# A nanobody against an Rrf2 family transcriptional regulator

The target was an Rrf2 family transcriptional regulator from Gammaproteobacteria bacterium RBG_16_57_12.

Target sequence: MISQTGKHALHVLGYLAENPDKCISGQDIAKAIDVPANYLGKILNQLAKHGFVDSRKGWGGGFTIMESAMHRPISEVLDMIQGPTATQKKECAFGLGECNDDQPCPLHVFYKPVRALYEDMLKNVTIGQLSLKRK

Starting nanobody, numbered sequentially along the chain: QVQLQESGGGLVQAGGSLRLSCAGSGRISVGSIMAWFRQAPGKEREFVSSITWSGGKTVYRDSVKGRFTIARDNAANAVYLQMNSLKPEDTAVYYCAALDVLEDELYWGQGTQVTVSS

Structure prediction before any mutation:
Amino acid sequence: MISQTGKHALHVLGYLAENPDKCISGQDIAKAIDVPANYLGKILNQLAKHGFVDSRKGWGGGFTIMESAMHRPISEVLDMIQGPTATQKKECAFGLGECNDDQPCPLHVFYKPVRALYEDMLKNVTIGQLSLKRK
Amino acid sequence: QVQLQESGGGLVQAGGSLRLSCAGSGRISVGSIMAWFRQAPGKEREFVSSITWSGGKTVYRDSVKGRFTIARDNAANAVYLQMNSLKPEDTAVYYCAALDVLEDELYWGQGTQVTVSS
């Protein structure tokens, strides 16, 4: 399952992928994806550290997506942000709280038969492909 | 936000064929898994087949493998289920579904009735 932090990282990358030649400030990114700027700063620093974005300091500074990152699968971002998915699993595979026989979540019904496709999707959707989501 | 509308259901003799269509209004996300489910009277809704929107990878319920084929057409914003060699036990309301994996959003169509007579 994709954690909330993982989703925010993908939203950042999708937004930057829409404007791959532009250097966009952390404040502008935070406004665009509607998250607090301090929280986003931690995500942006991790993305820069691991080579997904380039960061520039000073006047006119900000973040630009790396060209090499555009072709990498989103699973690489999620592995970096949230670690191996097997170690984060508890009861519900989607991480939406407790899913059991008494109160099965709607995603639980969908998840079981499509689990292999979910994992395959994460390995095949590239960061560049996320830009189509924002239009 | 996507809305799904199924069509193509009807009455057919055992051994016959039907093709179901699921039209989306609104953009289907690149991270979507599209699926067909069915529900017979008095039974739980059950998985039939699924396909990834972006990659076209498929999964089938064992009882329909070789008889049913799921396909998607990204340009038409649509998913199809070709059902061959139909059996009376395939009688059900068939639902199209979309799971947007990136947003954890699940969308359902209204269903289309398939009735297979002996």

All structures and effects described here were computed, and none was confirmed by experiment.

## CDR3 and the target's N-terminal region

The first mutant combined L102F and D104L in CDR3, and its predicted binding was far weaker than that of the starting nanobody. L102 had lightly brushed target I2, K7, L10, I74 and L130, while D104 had formed a salt bridge with target K7. Leucine cannot supply that charge, but the mutant could not be placed reliably, so the cause remained uncertain.

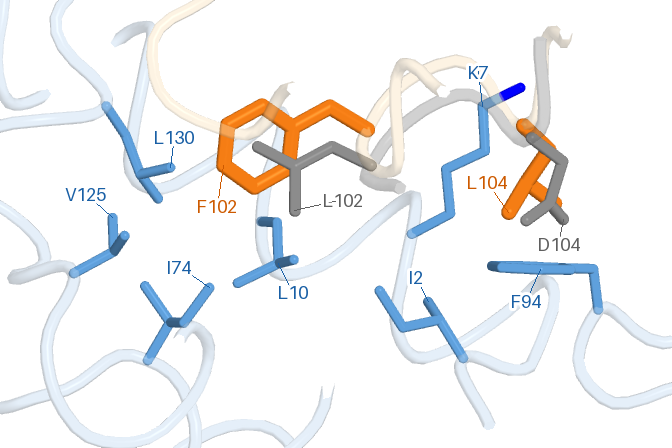
L102F and D104L near target K7, L10 and I74, with old side chains in gray, new ones in orange and target residues in blue. The close-ups each come from a single predicted structure, whose polar contacts are dashed; the text follows the consensus of the predictions, so the two can differ.

V101I with L106Y, also in CDR3, underperformed in silico. V101 had rested against target Y118 and M121, whereas L106 had no consistent partner. Both replacements added bulk, but no dependable binding geometry emerged to show how it was accommodated. The starting nanobody remained the current lead.

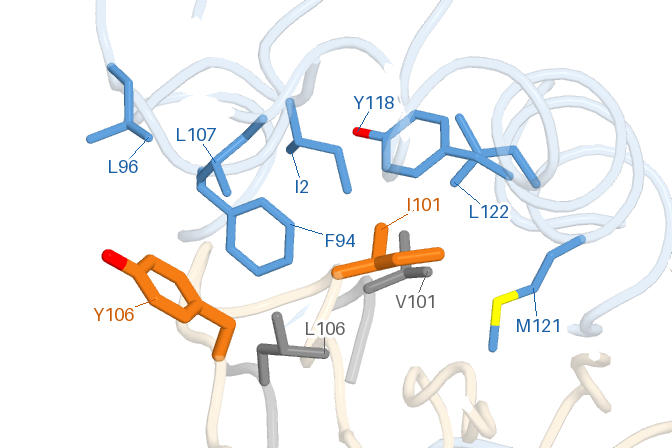
V101I and L106Y near target F94, L107, Y118 and M121.

## CDR1, CDR2 and the target's C-terminal region

With S32Y in CDR1 and K57R in CDR2, predicted affinity rose, and this mutant became the current lead. S32 had made no lasting contact, and Y32 only grazed target K133. K57 had skimmed target L117 and D120, whereas R57 formed a salt bridge with D120, plausibly helped by a guanidinium group well suited to pairing with carboxylates. Binder R27 also gained a hydrogen bond to the backbone of target K135, and binder V30 reached target V125. Neither replacement could be credited alone.

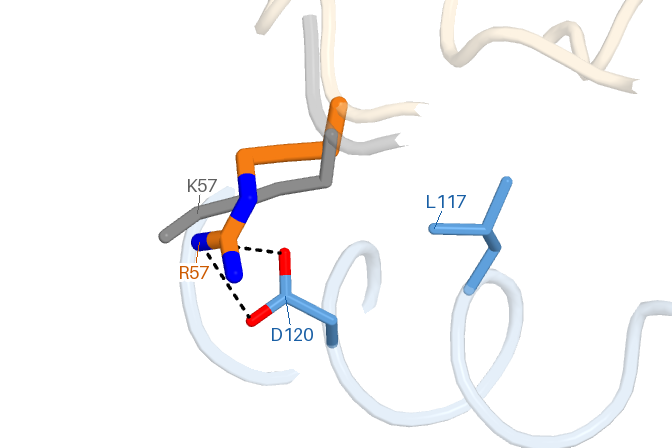
K57R beside target L117 and D120.

Adding S29Y in CDR1 and S54M in CDR2 reduced predicted binding. Y29 lay against target K133, which serine had hardly reached, and M54 met target N124, V125 and Q129, where serine had no regular partner. However, binder R27 lost its hydrogen bond to target K135, and binder V30 and A97 parted from target K133 and F110, respectively. The new contacts may have come at the expense of established ones.

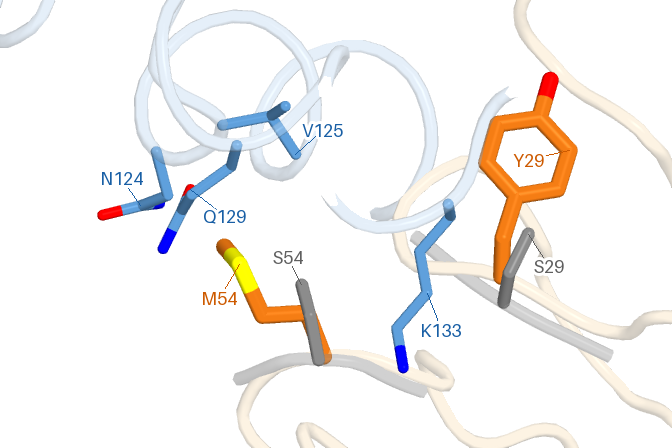
S29Y and S54M with target N124, V125, Q129 and K133.

S29Q alone was predicted to destabilize the complex. Glutamine gave up serine's faint contact with target K133, and binder R27 lost its hydrogen bonds to the backbone of target L132 and K135. Since both larger residues at position 29 coincided with a disturbed R27, serine probably suited this stretch of CDR1 better.

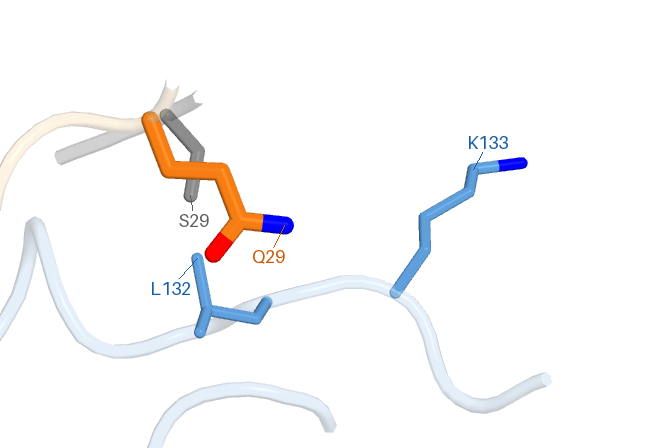
S29Q near target L132 and K133.

Predicted affinity fell sharply with T52S in CDR2. Threonine had leaned on target L117, but the nanobody now shifted, placing S52 against target Q129 and breaking the backbone hydrogen bonds between binder R27 and the target. The missing methyl group may have helped to hold the original orientation.

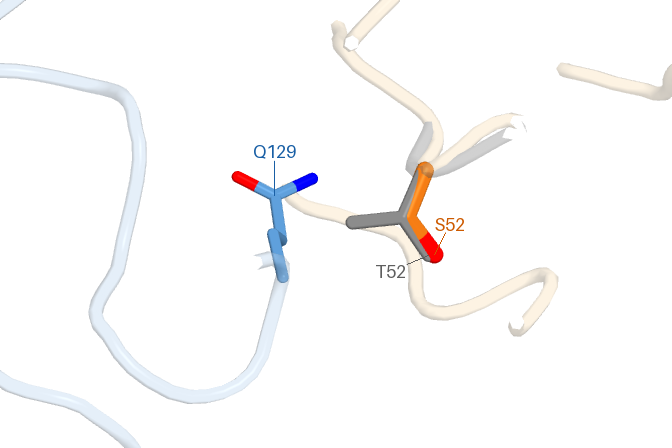
T52S and target Q129, with the old binder laid onto the new pose.

G31L in CDR1 outperformed the current lead in silico and took its place. Glycine had scarcely met target M121, whereas leucine nestled among target I74, M121, V125 and L130. Binder V30 also gained target L130, and binder L102 settled against target K7 and L10. Filling this hydrophobic site apparently outweighed the loss of R27's hydrogen bond to target L132 and of a salt bridge between binder D100 and target K133.

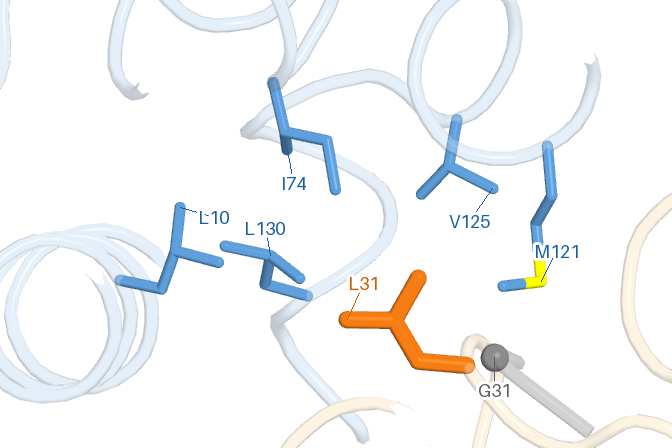
G31L among target L10, I74, M121, V125 and L130.

## The surface around target K7, F94 and L117

The CDR3 pair L99F and D104S left predicted binding essentially unchanged, and the current lead was kept. L99 had contacted target F94, F110 and Y111, while F99 retained F110 and exchanged the others for target M1 and L107. S104 lost aspartate's salt bridge to target K7, but binder E103 formed one instead, perhaps compensating.

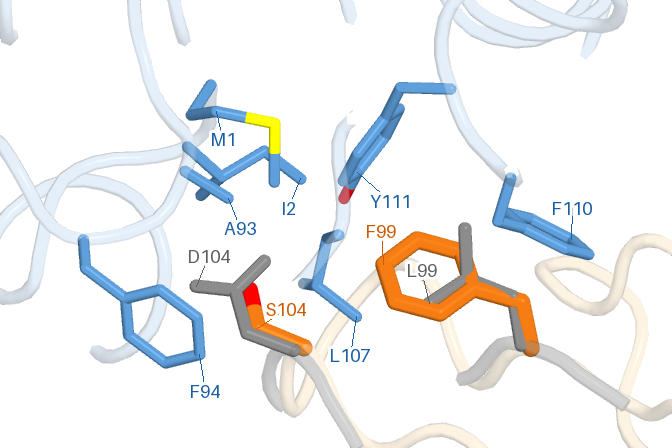
L99F and D104S near target M1, F94, L107, F110 and Y111.

V59G in CDR2 with D104I in CDR3 performed about as well as the current lead in silico and was not carried forward. Glycine kept only a trace of valine's contact with target L117. I104 traded target M1 and K7 for the hydrophobic F94, and binder E103 again took over the salt bridge to K7. Aspartate at 104 thus seemed dispensable when a neighboring acid could stand in.

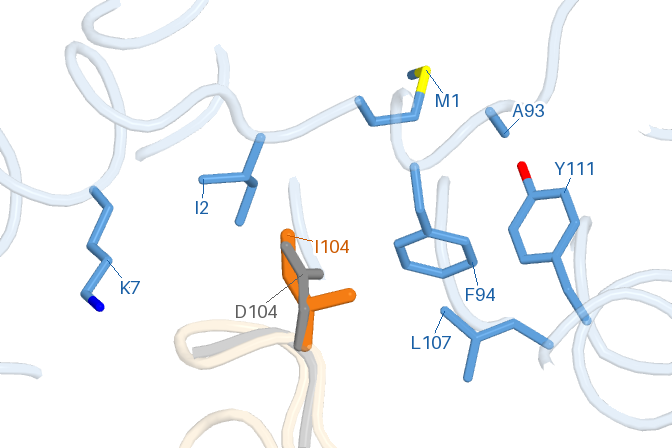
D104I near target M1, K7 and F94.

Predicted binding was weaker for T58I in CDR2 combined with D104E. Isoleucine lost threonine's marginal contact with target L117. The longer glutamate preserved the salt bridge to target K7 but no longer lay against target M1. These modest changes did not clearly explain the decline.

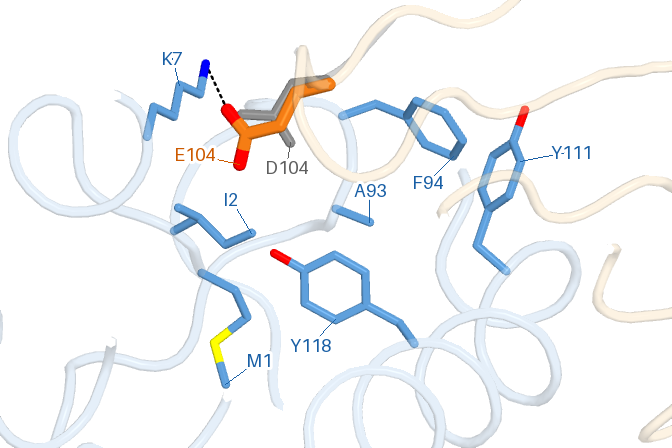
D104E near target M1, I2 and K7.

## The surface around target L10, M121 and P113

Two aromatic replacements, L31Y in CDR1 and V101W in CDR3, were predicted to destabilize the complex greatly. Y31 only skirted target M121 and L130, giving up leucine's close fit, and binder V30 lost L130. W101 kept valine's partners, target Y118 and M121, and added I2, I74 and L122. The large rings may have competed for space, since target I74 passed from position 31 to position 101.

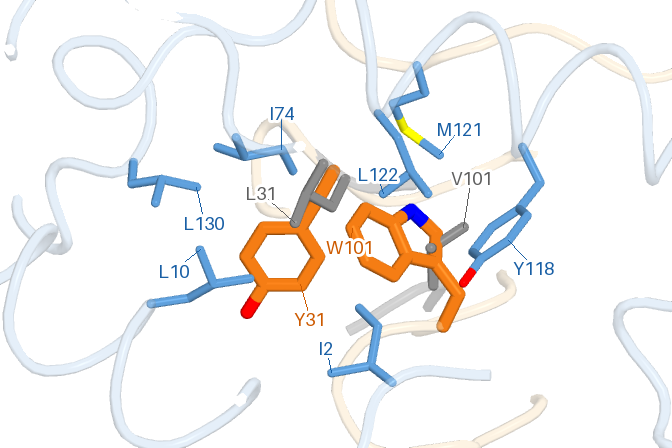
L31Y and V101W near target I74, Y118, M121, L122 and L130.

L102F returned with L106Q, also in CDR3, and predicted affinity fell. F102 retained target L10 and H11 but lost K7, and the hydrogen bond from binder E103 to H11 disappeared. L106, which in the current lead rested on target L107 and F110, gave way to a polar glutamine lying against target F94. Binder V30 also lost target Q129 and L130. Either replacement could have loosened the fit.

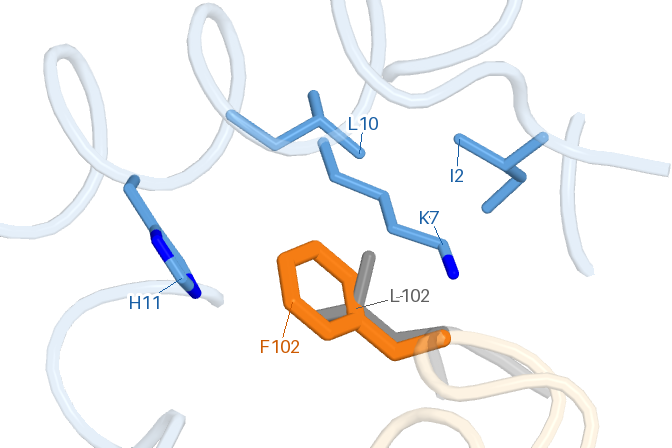
L102F beside target I2, K7, L10 and H11.

The single CDR1 replacement Y32I reduced predicted binding. Both side chains made only glancing contact with target M121, so the contacts offered no explanation. Tyrosine may have supported the shape of the loop.

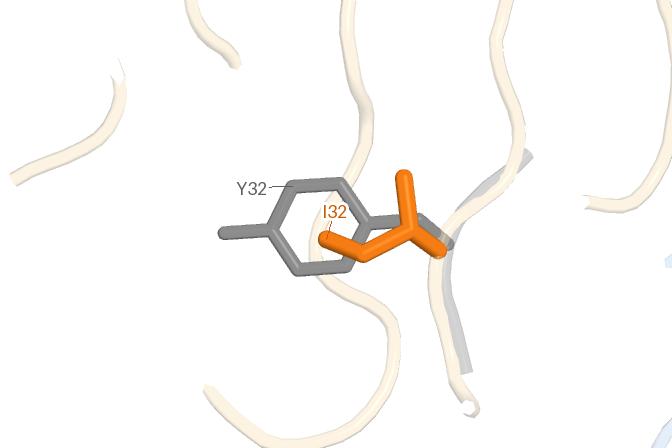
Y32I, with no target residue close enough to be drawn.

L31I in CDR1 with S54T in CDR2 underperformed the current lead by a wide margin in silico. Isoleucine held target M121 and V125 but lost I74 and L130, and threonine lost serine's slight contact with target V125 and Q129. Branching nearer the backbone may have limited isoleucine's reach, although S54T could also have contributed.

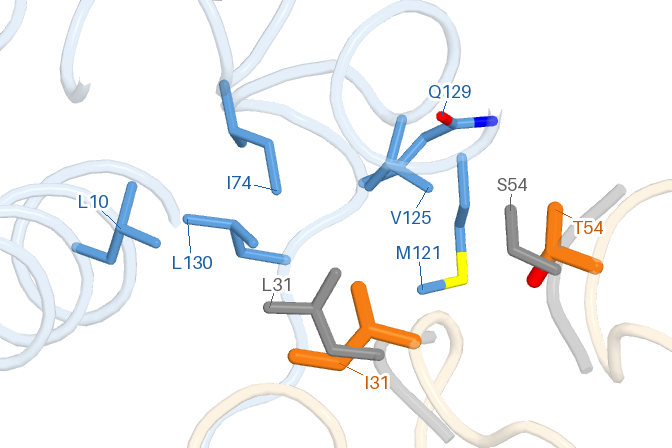
L31I and S54T near target I74, M121, V125, Q129 and L130.

Predicted binding was much weaker with T52K in CDR2 and L102R in CDR3. K52 kept threonine's contact with target L117 and added both M121 and a salt bridge to D120. R102, however, kept only H11 of leucine's target partners, losing K7 and L10, and binder V30 lost target L130. A positive charge probably sat poorly beside target K7 and L10, though the lysine's own effect could not be separated.

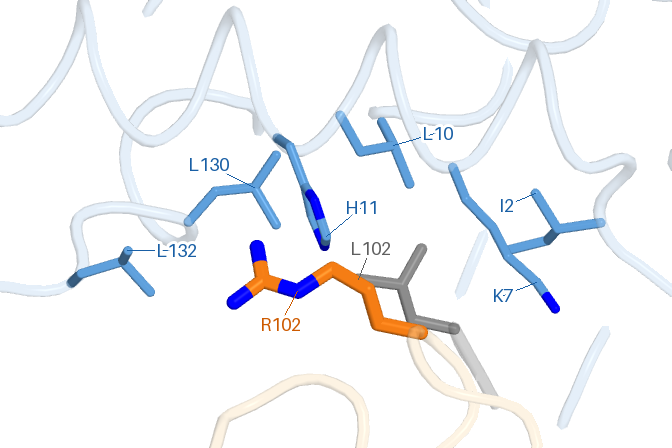
L102R near target K7, L10 and H11.

L31W in CDR1 together with L99Y in CDR3 caused a steep fall in predicted affinity. W31 retained target I74, M121 and L130 but exchanged V125 for L10, which binder L102 lost. Binder V30 also came away from target Q129 and L130. Y99 kept target F94 but swapped F110 and Y111 for A93 and Y118. The larger rings appeared to displace existing packing.

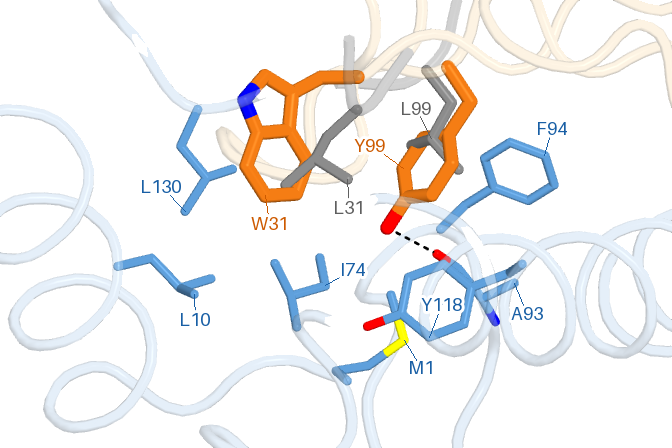
L31W and L99Y near target L10, I74, A93, F94, Y118 and L130.

T58I with V59L, both in CDR2, weakened predicted binding. I58 again made no consistent contact, and L59 left valine's partner, target L117, for a light touch on target P113. Since V59G had also loosened the L117 contact without a net penalty, suspicion fell on T58I, which appeared in two weaker mutants but was never tested alone.

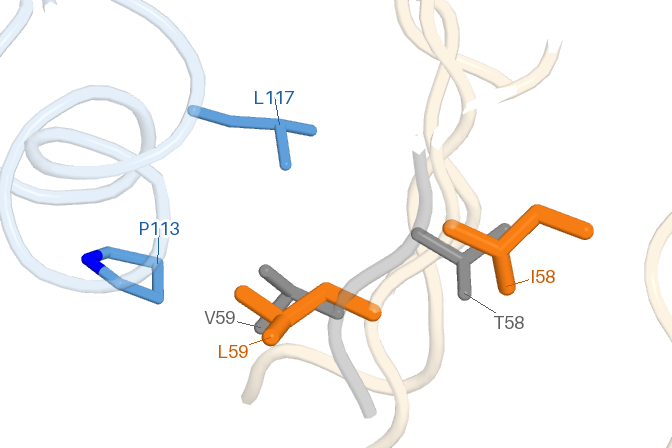
T58I and V59L near target P113 and L117.

## The assembled interface

The best design overall carried G31L, S32Y and K57R. Its predicted binding was far stronger than that of the starting nanobody, although the modelled interface was only moderately certain.

Final sequence: QVQLQESGGGLVQAGGSLRLSCAGSGRISVLYIMAWFRQAPGKEREFVSSITWSGGRTVYRDSVKGRFTIARDNAANAVYLQMNSLKPEDTAVYYCAALDVLEDELYWGQGTQVTVSS

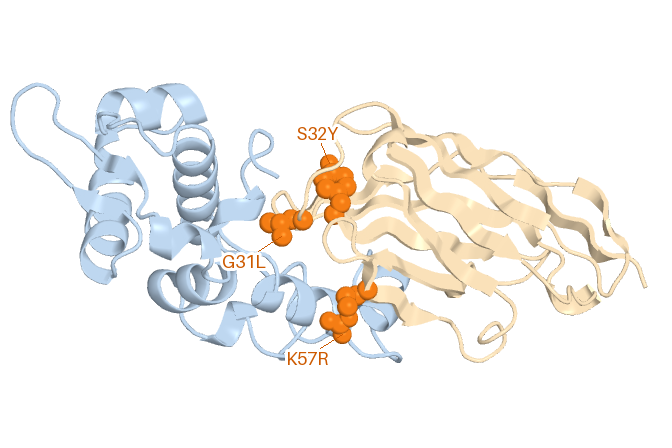
The whole final complex, with the target in pale blue, the binder in pale orange and side chains that differ from the start as orange spheres.

## What the target wants from a binder

The predictions favored a mainly hydrophobic interface built from aliphatic side chains of moderate size. The clearest preference was for leucine at binder position 31, against target I74, M121, V125 and L130. Glycine left that site unfilled, while isoleucine, tyrosine and tryptophan all fared badly, though each came with a second replacement.

Binder I33 and V101 covered target Y118 and M121, and binder L102 met target K7, L10 and H11. Target F110 was surrounded by binder A35, F37, A97, L99, L106 and W108. Threonine was preferred at binder position 52, against target L117, and tyrosine over isoleucine at 32, despite little direct contact.

Among polar contacts, the favored design had arginine at 57 for target D120, E103 hydrogen bonded to target H11, and an acid paired with target K7, a role that either 103 or 104 could fill.

The predictions argued against enlarging binder S29 or shrinking T52 and, less directly, against isoleucine at 58, bulkier residues at 101, and phenylalanine or arginine at 102. They favored side chains that filled open space while leaving the neighboring packing intact.